# A minibinder against a ribbon-helix-helix protein

The surface covered on this target, a ribbon-helix-helix domain-containing protein from Bacillota, runs from a pair of strands, across a loop and an adjoining hydrophobic patch, to a charged helical face. A 92-residue minibinder lays its first and third helices over it.

Target sequence: MKKVVKVKAPKEVAEAYKMIKKKIDYPVLLQDKWAFEDFLQLKEKIDIMLTIESFSAPGYIKRDDSITVYVEEALLDQLKERAEELGVKRNTIMIQAIKNYCTYHGKEIGIKFDWSF

Starting binder: HPGESEEERQRRLLREQTLSEMPKFIRFVKKARAEIEASSNDDQELRRRFKELEAAFEAADKDPNAALEVARLASELSSIWFVLVVYPRYLQ

Predicted complex (target, then binder):
């Protein structure tokens, strides 16, 4: 069963995801699932880059907003496990997953997200 | 909602979200079916899943509590759709 979870995130990412969810004609419940499953299932076939904030203090990006997602407990557990394998917090990989999702689907609607980090 | 457990609350929120997006679910399933069929992925299991989804949409139209089944079946279909349609397109 899905849970309602808040992800502390940079405003830039939160605004991008809000825009994508408004413009793409898919149920919100499916988009949250895809954003995180894409990260977990396709990492070996997609060059996955963690944000600077996960590895370096000089590149710190303030997480001054939040994103509400609908996520099954099992998927949250998988994200936690992957975060531990990567040596980062679960919140960090959730932000990265959402960035990747926005980048990919932005192409479908003619929007290029030029991430500052 | 007094007396509601956390599990009951989460199920209610999910049902309400599914109901609010029912037209999007209908459009998604129609789109996914067309794209899967166009990719020559003709499968008895997929045909059975589409029949189940049609029945779930009809049930949800008659009884809002049936909307959770739409969300579940659509979620399962979306994973198949991603593998058959979206992922190959992304890698090209």
């Amino acid at each position: 069963m899905k849970k309602v979870v808040k992800v502390k995130a940079p405003k830039e990412v939160a605004e991008a995801y809000k825009m994508i969810k408004k413009k793409i004609d898919y149920p919100v419940l499916l988009q949250d699932k895809w954003a995180f499953e894409d990260f977990l299932q396709l990492k070996e076939k997609i060059d996955i880059m963690l944000t600077i904030e996960s590895f370096s203090a000089p590149g710190y990006i303030k997480r001054d907003d939040s994103i509400t997602v609908y996520v099954e407990e099992a998927l949250l557990d998988q994200l936690k496990e992957r975060a531990e394998e990567l040596g980062v917090k679960r919140n960090t990989i959730m932000i990265q997953a959402i960035k990747n999702y926005c980048t990919y689907h932005g192409k479908e609607i003619g929007i290029k997200f030029d991430w500052s980090f | 909602h007094p007396g509601e457990s956390e599990e009951e609350r989460q199920r209610r929120l999910l049902r309400e979200q599914t109901l609010s997006e029912m037209p999007k679910f209908i459009r998604f399933v129609k789109k996914a079916r067309a794209e899967i069929e166009a990719s020559s992925n003709d499968d008895q299991e997929l045909r059975r899943r589409f029949k189940e989804l049609e029945a779930a949409f009809e049930a949800a139209d008659k009884d809002p509590n049936a909307a959770l089944e739409v969300a579940r079946l659509a979620s399962e279909l979306s994973s198949i759709w991603f593998v058959l349609v979206v992922y190959p397109r992304y890698l090209q």

All structures and binding outcomes here come from computation, and none has been measured. Each variant is made from the running best, initially the starting binder.

## The loop and the hydrophobic patch

The first variant combines K24R, F25I and S75V. In helix 1, binder K24 lies against target Y26 and P27, and F25 covers target P27, L29 and L30; in helix 3, S75 grazes target L30 and K33. After these mutations, the binder shows a predicted loss in affinity. R24 gains a salt bridge to target D25 and V75 meets target K2 and L30, but I25 reaches only target P27, so reduced leucine coverage may outweigh the additions.

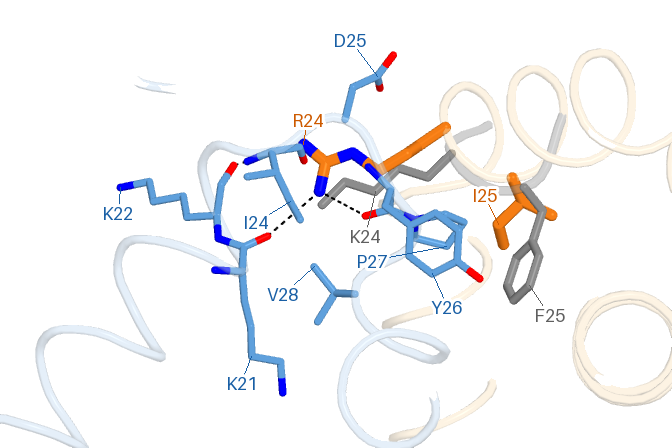
K24R and F25I near target D25, Y26 and P27, with old side chains gray, new ones orange and target residues blue. Here and below, any dashes link polar atoms that lie close in one sampled model; the discussion ignores those that don't recur across predictions.

Next come L13A, E21F and Y87L. Binder L13 brushes target V4, E21 hydrogen-bonds to the backbone of target V28, and Y87 touches target L42. Following these mutations, the binder is predicted to bind far more weakly. No reliable complex emerges, though phenylalanine's inability to keep the backbone bond is a plausible cause.

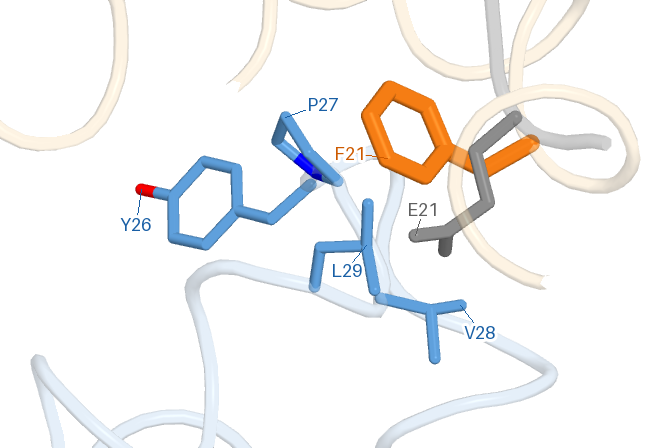
E21F beside target P27, V28 and L29.

R27D, A71I and L91T alter a salt bridge to target D25, a glancing contact with target L29 and a free side chain, respectively. This variant is a weaker predicted binder than the running best. I71 settles against target K2 and L29, but the salt bridge disappears, possibly the greater cost.

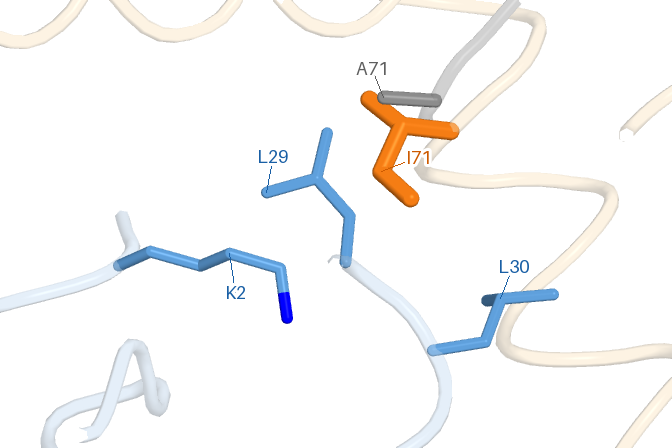
A71I beside target K2, L29 and L30.

K24I and K31I replace lysines that meet target Y26, the latter through a hydrogen bond. Introduced into the running best, they produce a large loss in computed binding. I24 keeps its loop contacts, I31 disengages, and binder S79 loses its bond to target K33. These changes do not readily explain so large a loss.

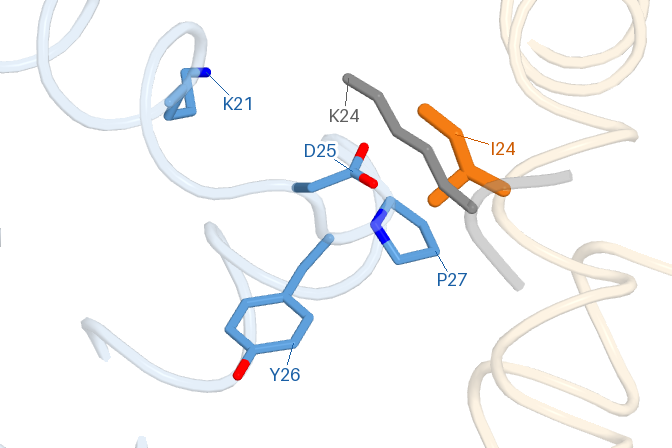
K24I beside target Y26 and P27.

E21Y changes the glutamate bonded to target V28, and F82M the ring resting on target D38. The pair sharply reduces predicted affinity. The binder cannot be placed with confidence; a bulky ring may fit poorly where a carboxylate meets the target backbone.

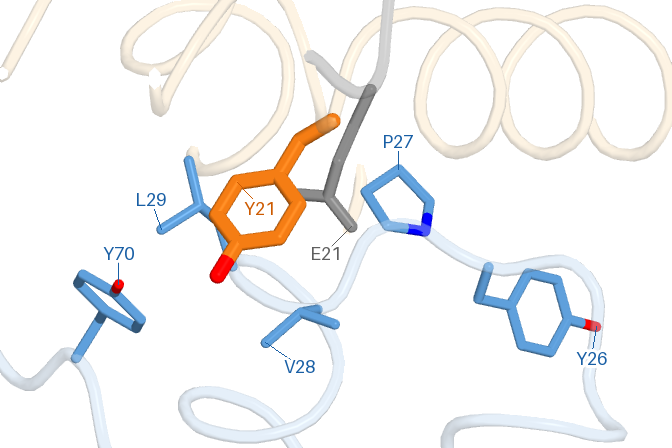
E21Y, overlaid on the earlier pose, near target P27, V28 and L29.

## The strands and the helical face

In L13I, Q17T and L91I, the old L13 skims target V4, Q17 lies on target L29 and Y70, and L91 has no lasting partner. Predicted affinity is diminished versus the running best. T17 keeps target L29 but misses Y70, suggesting that it is too short; the isoleucines add little contact.

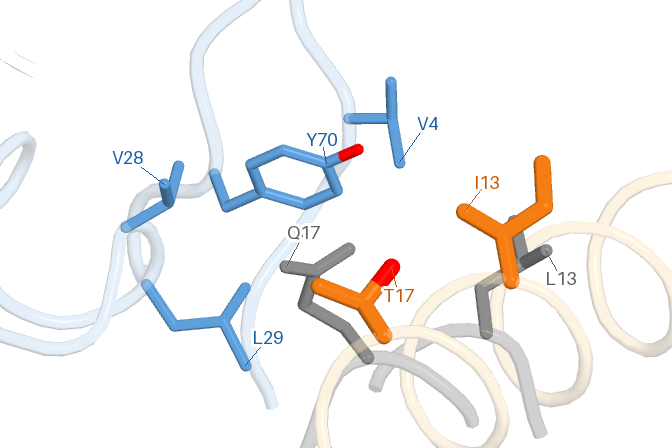
Q17T and L13I near target V4, L29 and Y70.

E21L and S78D replace hydrogen-bond partners of target V28 and W34, respectively. After both mutations, modelled affinity falls steeply, and no dependable pose remains. Either losing the backbone bond or burying a charge beside target L30 and W34 could be responsible.

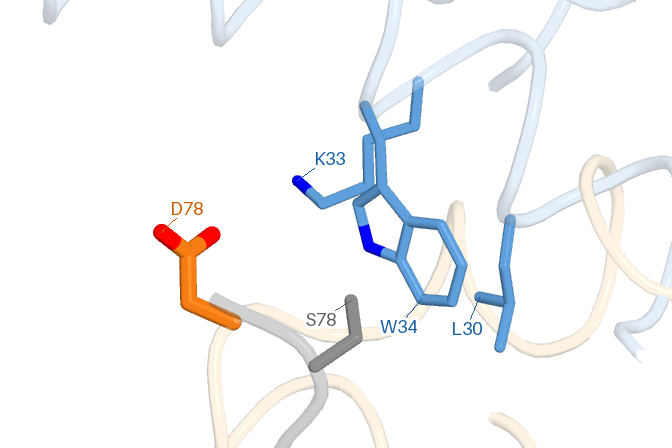
S78D, overlaid on the earlier pose, near target L30, K33 and W34.

F25Y adds a hydroxyl to the ring covering target P27, L29 and L30, while F82M removes the ring beside target D38. This binder is predicted to bind more strongly and becomes the running best. Y25 retains target P27 and L30, and M82 meets target W34. Flexible methionine plausibly suits an indole better than phenylalanine suits a carboxylate, although neither mutation is tested alone.

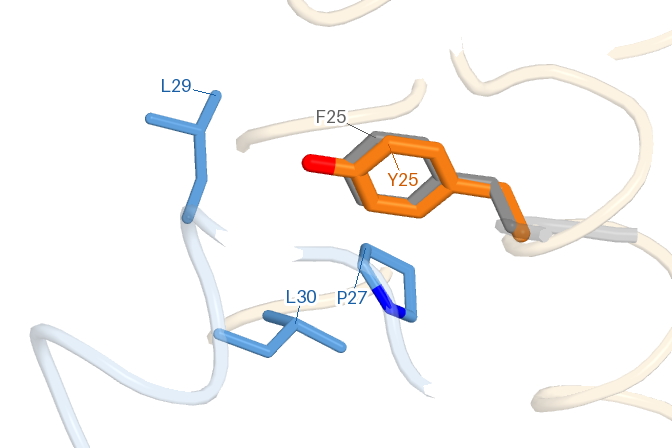
F25Y beside target P27, L29 and L30.

K31S shortens the lysine on target Y26, and Y90R replaces a tyrosine lying on target L42 and Y104. The variant is a stronger predicted binder, and both mutations are carried forward. S31 makes no lasting contact, whereas R90 forms a salt bridge with target D38 and a hydrogen bond with target Y104. Charge pairing is a likely, though unisolated, contributor.

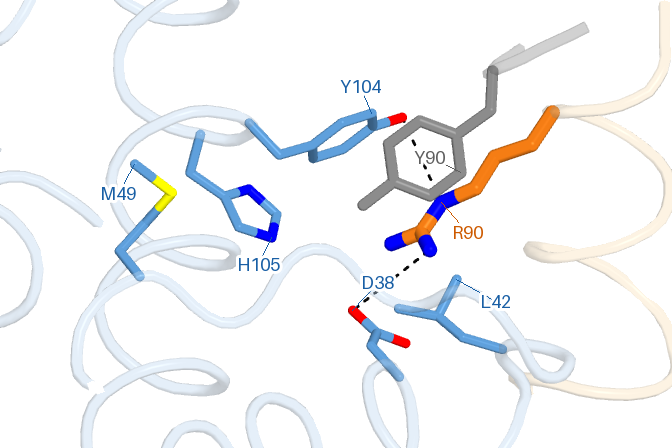
Y90R near target D38, L42 and Y104.

R11E, L13D and F28D put acids along helix 1. Binder R11 is free, L13 grazes target Y70, and F28 sits among target Y26, L30 and W34. Together they produce a large loss in predicted binding. The pose is uncertain, but a carboxylate would probably be costly in that hydrophobic hollow.

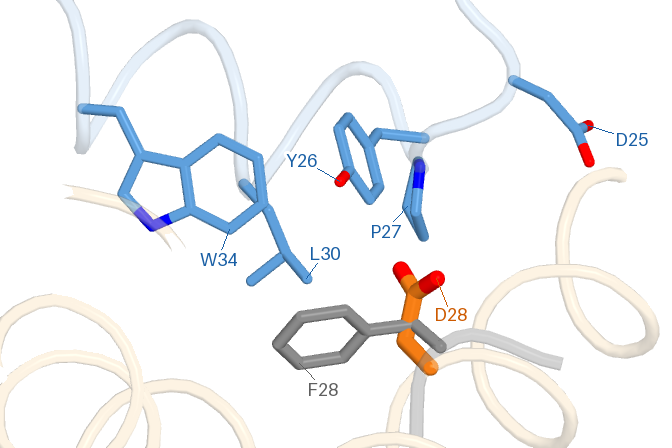
F28D, overlaid on the earlier pose, among target Y26, L30 and W34.

T18P changes a threonine just touching target L29, and S78D the serine bonded to target W34. These substitutions greatly reduce expected affinity and leave no trustworthy pose. Proline may distort helix 1, and aspartate cannot easily shed its water beside the tryptophan.

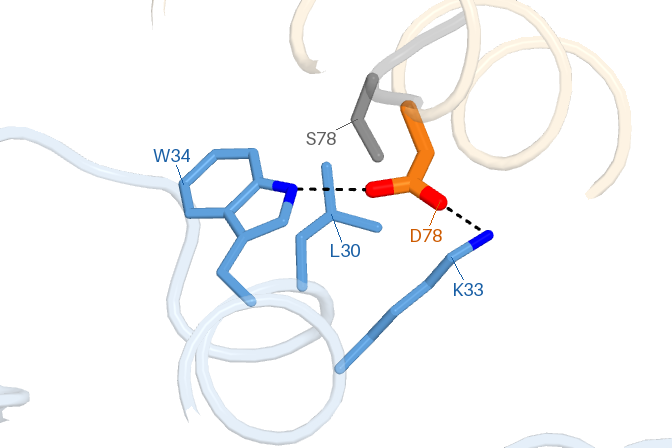
S78D beside target L30, K33 and W34.

R27Y and Y87D replace the arginine paired with target D25 and the tyrosine now contacting target D38 and Q41. Predicted affinity is greatly diminished. With no reliable structure, the likely explanation is electrostatic: one acidic site loses its partner while another faces a like charge.

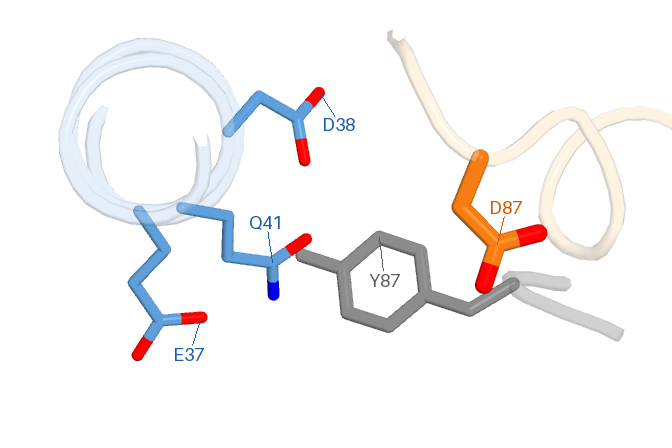
Y87D near target E37, D38 and Q41.

## The aromatic hollow and its flanks

Y25F and S31K restore starting residues, while F28W enlarges the ring among target Y26, L30 and W34. Beforehand, binder Y25 covers target P27 and L30, and S31 is free. This variant is a stronger predicted binder and becomes the running best. F25 regains target L29, K31 regains target Y26, and W28 keeps the same neighbors. The indole may fill the hollow more fully, but the credit cannot be divided.

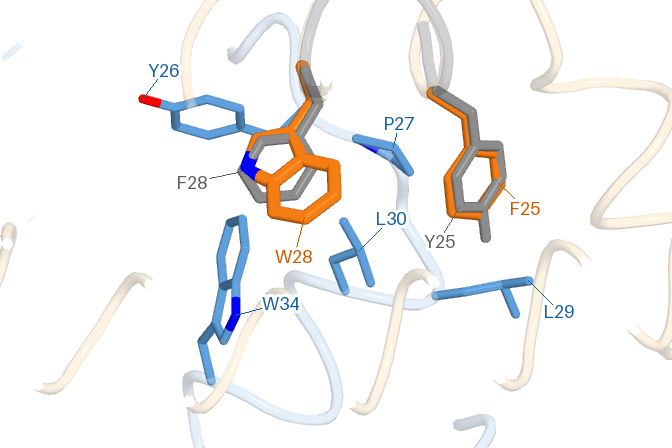
F28W and Y25F against target Y26, P27, L29, L30 and W34.

Q17W replaces the glutamine on target L29 and Y70, and R27N the arginine bridging to target D25. Introduced together, they produce a large loss in modelled binding. W17 keeps the same partners while N27 scarcely reaches target D25, which points tentatively to the broken salt bridge.

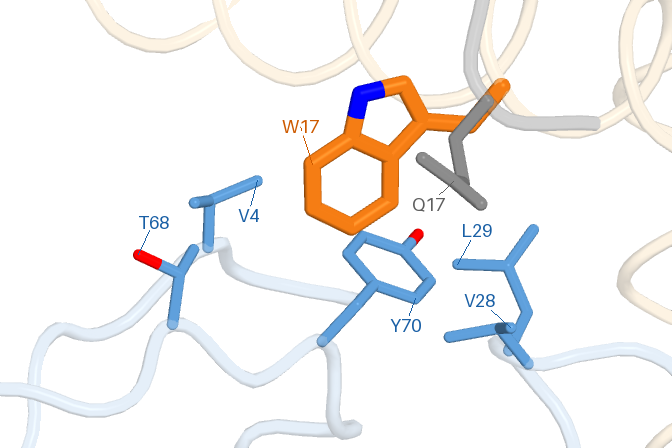
Q17W near target V28, L29 and Y70.

Q17R, K24A and S79D change residues touching, respectively, target L29 and Y70, Y26 and P27, and K33 and E37. The combination is roughly neutral for predicted affinity and is not kept. R17 adds target V28, A24 loses target Y26, and D79 pairs with target K33 while approaching the like-charged E37. Gains and costs may cancel.

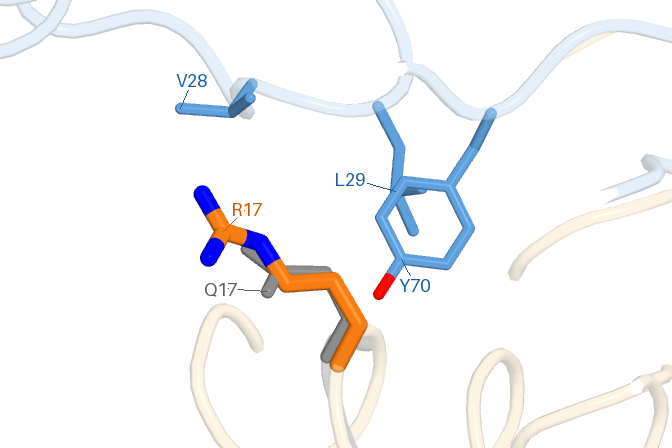
Q17R beside target V28, L29 and Y70.

## The two ends of the interface

L13M alters the leucine on target V4, and R90M the arginine bonded to target D38 and Y104. Computed affinity is diminished versus the running best. M13 loses hold, and M90 touches target Y104 without the polar bonds, so either end could account for the loss.

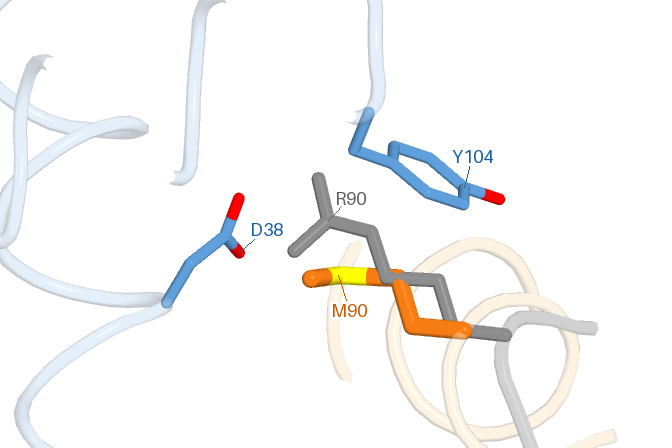
R90M near target D38 and Y104, with the old binder overlaid on the new pose.

W81F shrinks the ring against target Y26 and W34, and Y87R replaces the tyrosine bonded to target D38. After these mutations, the binder shows lower predicted affinity. F81 loses contact, R87 keeps only target Q41, and binder S78 and R90 lose hydrogen bonds. The original aromatics may help seat helix 3.

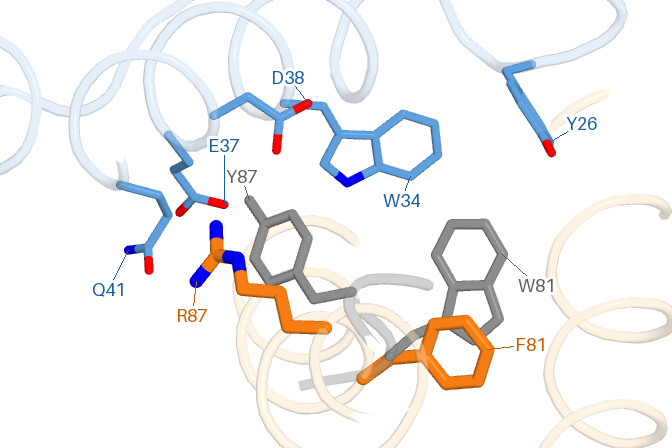
Y87R and W81F near target Y26, W34, D38 and Q41.

T18V changes a marginal contact with target L29, and R90Y removes the arginine paired with target D38. This binder is expected to bind far more weakly. V18 stays marginal, Y90 touches target D38, L42, Y104 and H105, and binder Q10 and L13 release target V4. The tyrosine's broader contact apparently cannot offset the missing salt bridge and strand contacts.

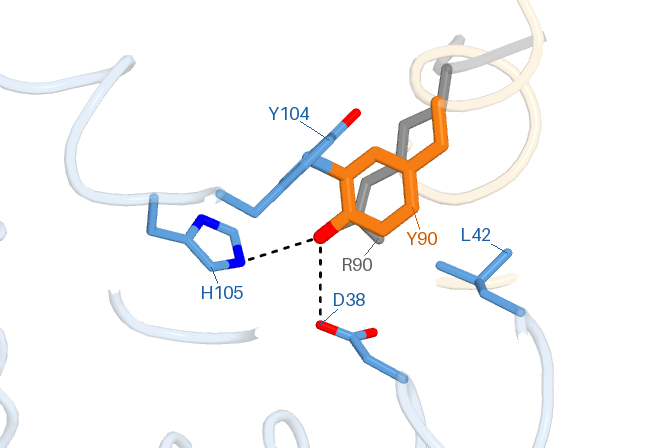
R90Y among target D38, L42, Y104 and H105.

L14A trims the leucine on target M1, K2 and L29, while K31R changes the lysine on target Y26. The variant is a weaker predicted binder. R31 bonds to target D25, but A14 touches only target Y70, and binder Q10, L13 and Q17 lose strand contacts. Leucine's bulk probably helps position this end.

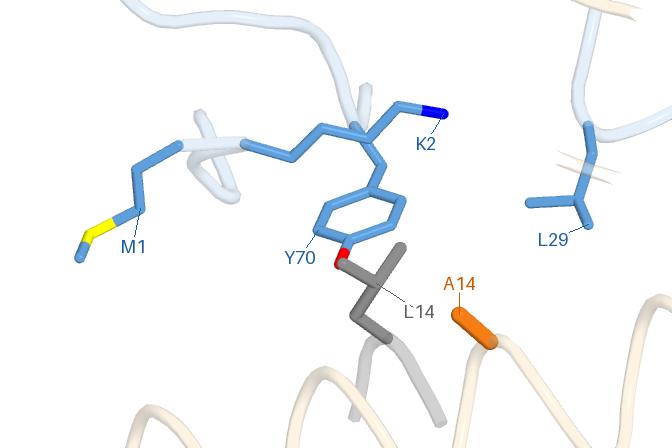
L14A near target M1, K2, L29 and Y70.

## What the target wants

The overall best comes from the Y25F, F28W and S31K variant. It differs from the start by F28W, F82M and Y90R, and is predicted to bind far more strongly.

Final binder: HPGESEEERQRRLLREQTLSEMPKFIRWVKKARAEIEASSNDDQELRRRFKELEAAFEAADKDPNAALEVARLASELSSIWMVLVVYPRRLQ

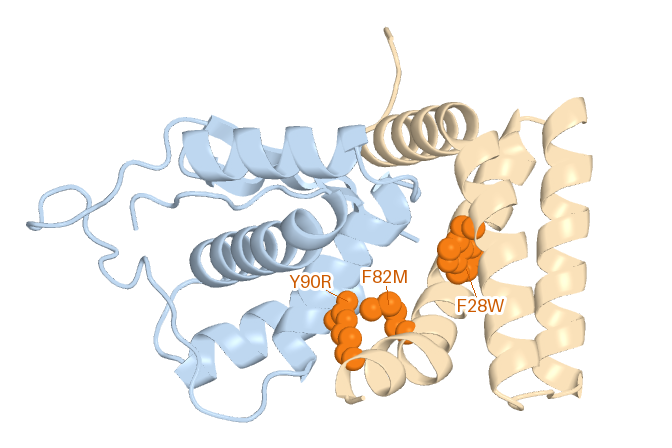
The final complex, target pale blue and binder pale orange, with F28W, F82M and Y90R as orange spheres.

The predictions favor a hydrophobic center, with aromatic binder residues at 25, 28 and 81 and methionine at 82 covering target Y26, P27, L29, L30 and W34. Around it they favor arginines at 27 and 90 facing target D25 and D38, glutamate at 21 bonding to the target backbone, a small hydroxyl at 78 for target W34, and tyrosine at 87 for target D38. Near the strands, they favor leucine at binder position 14 and a long polar side chain at 17.

Because the mutations come in groups, these preferences remain inferences. The modelled outcomes argue against acids at binder positions 28, 78 and 87, hydrophobic or aromatic replacements at 21, smaller side chains at 14, 25 and 81, and giving up either arginine salt bridge.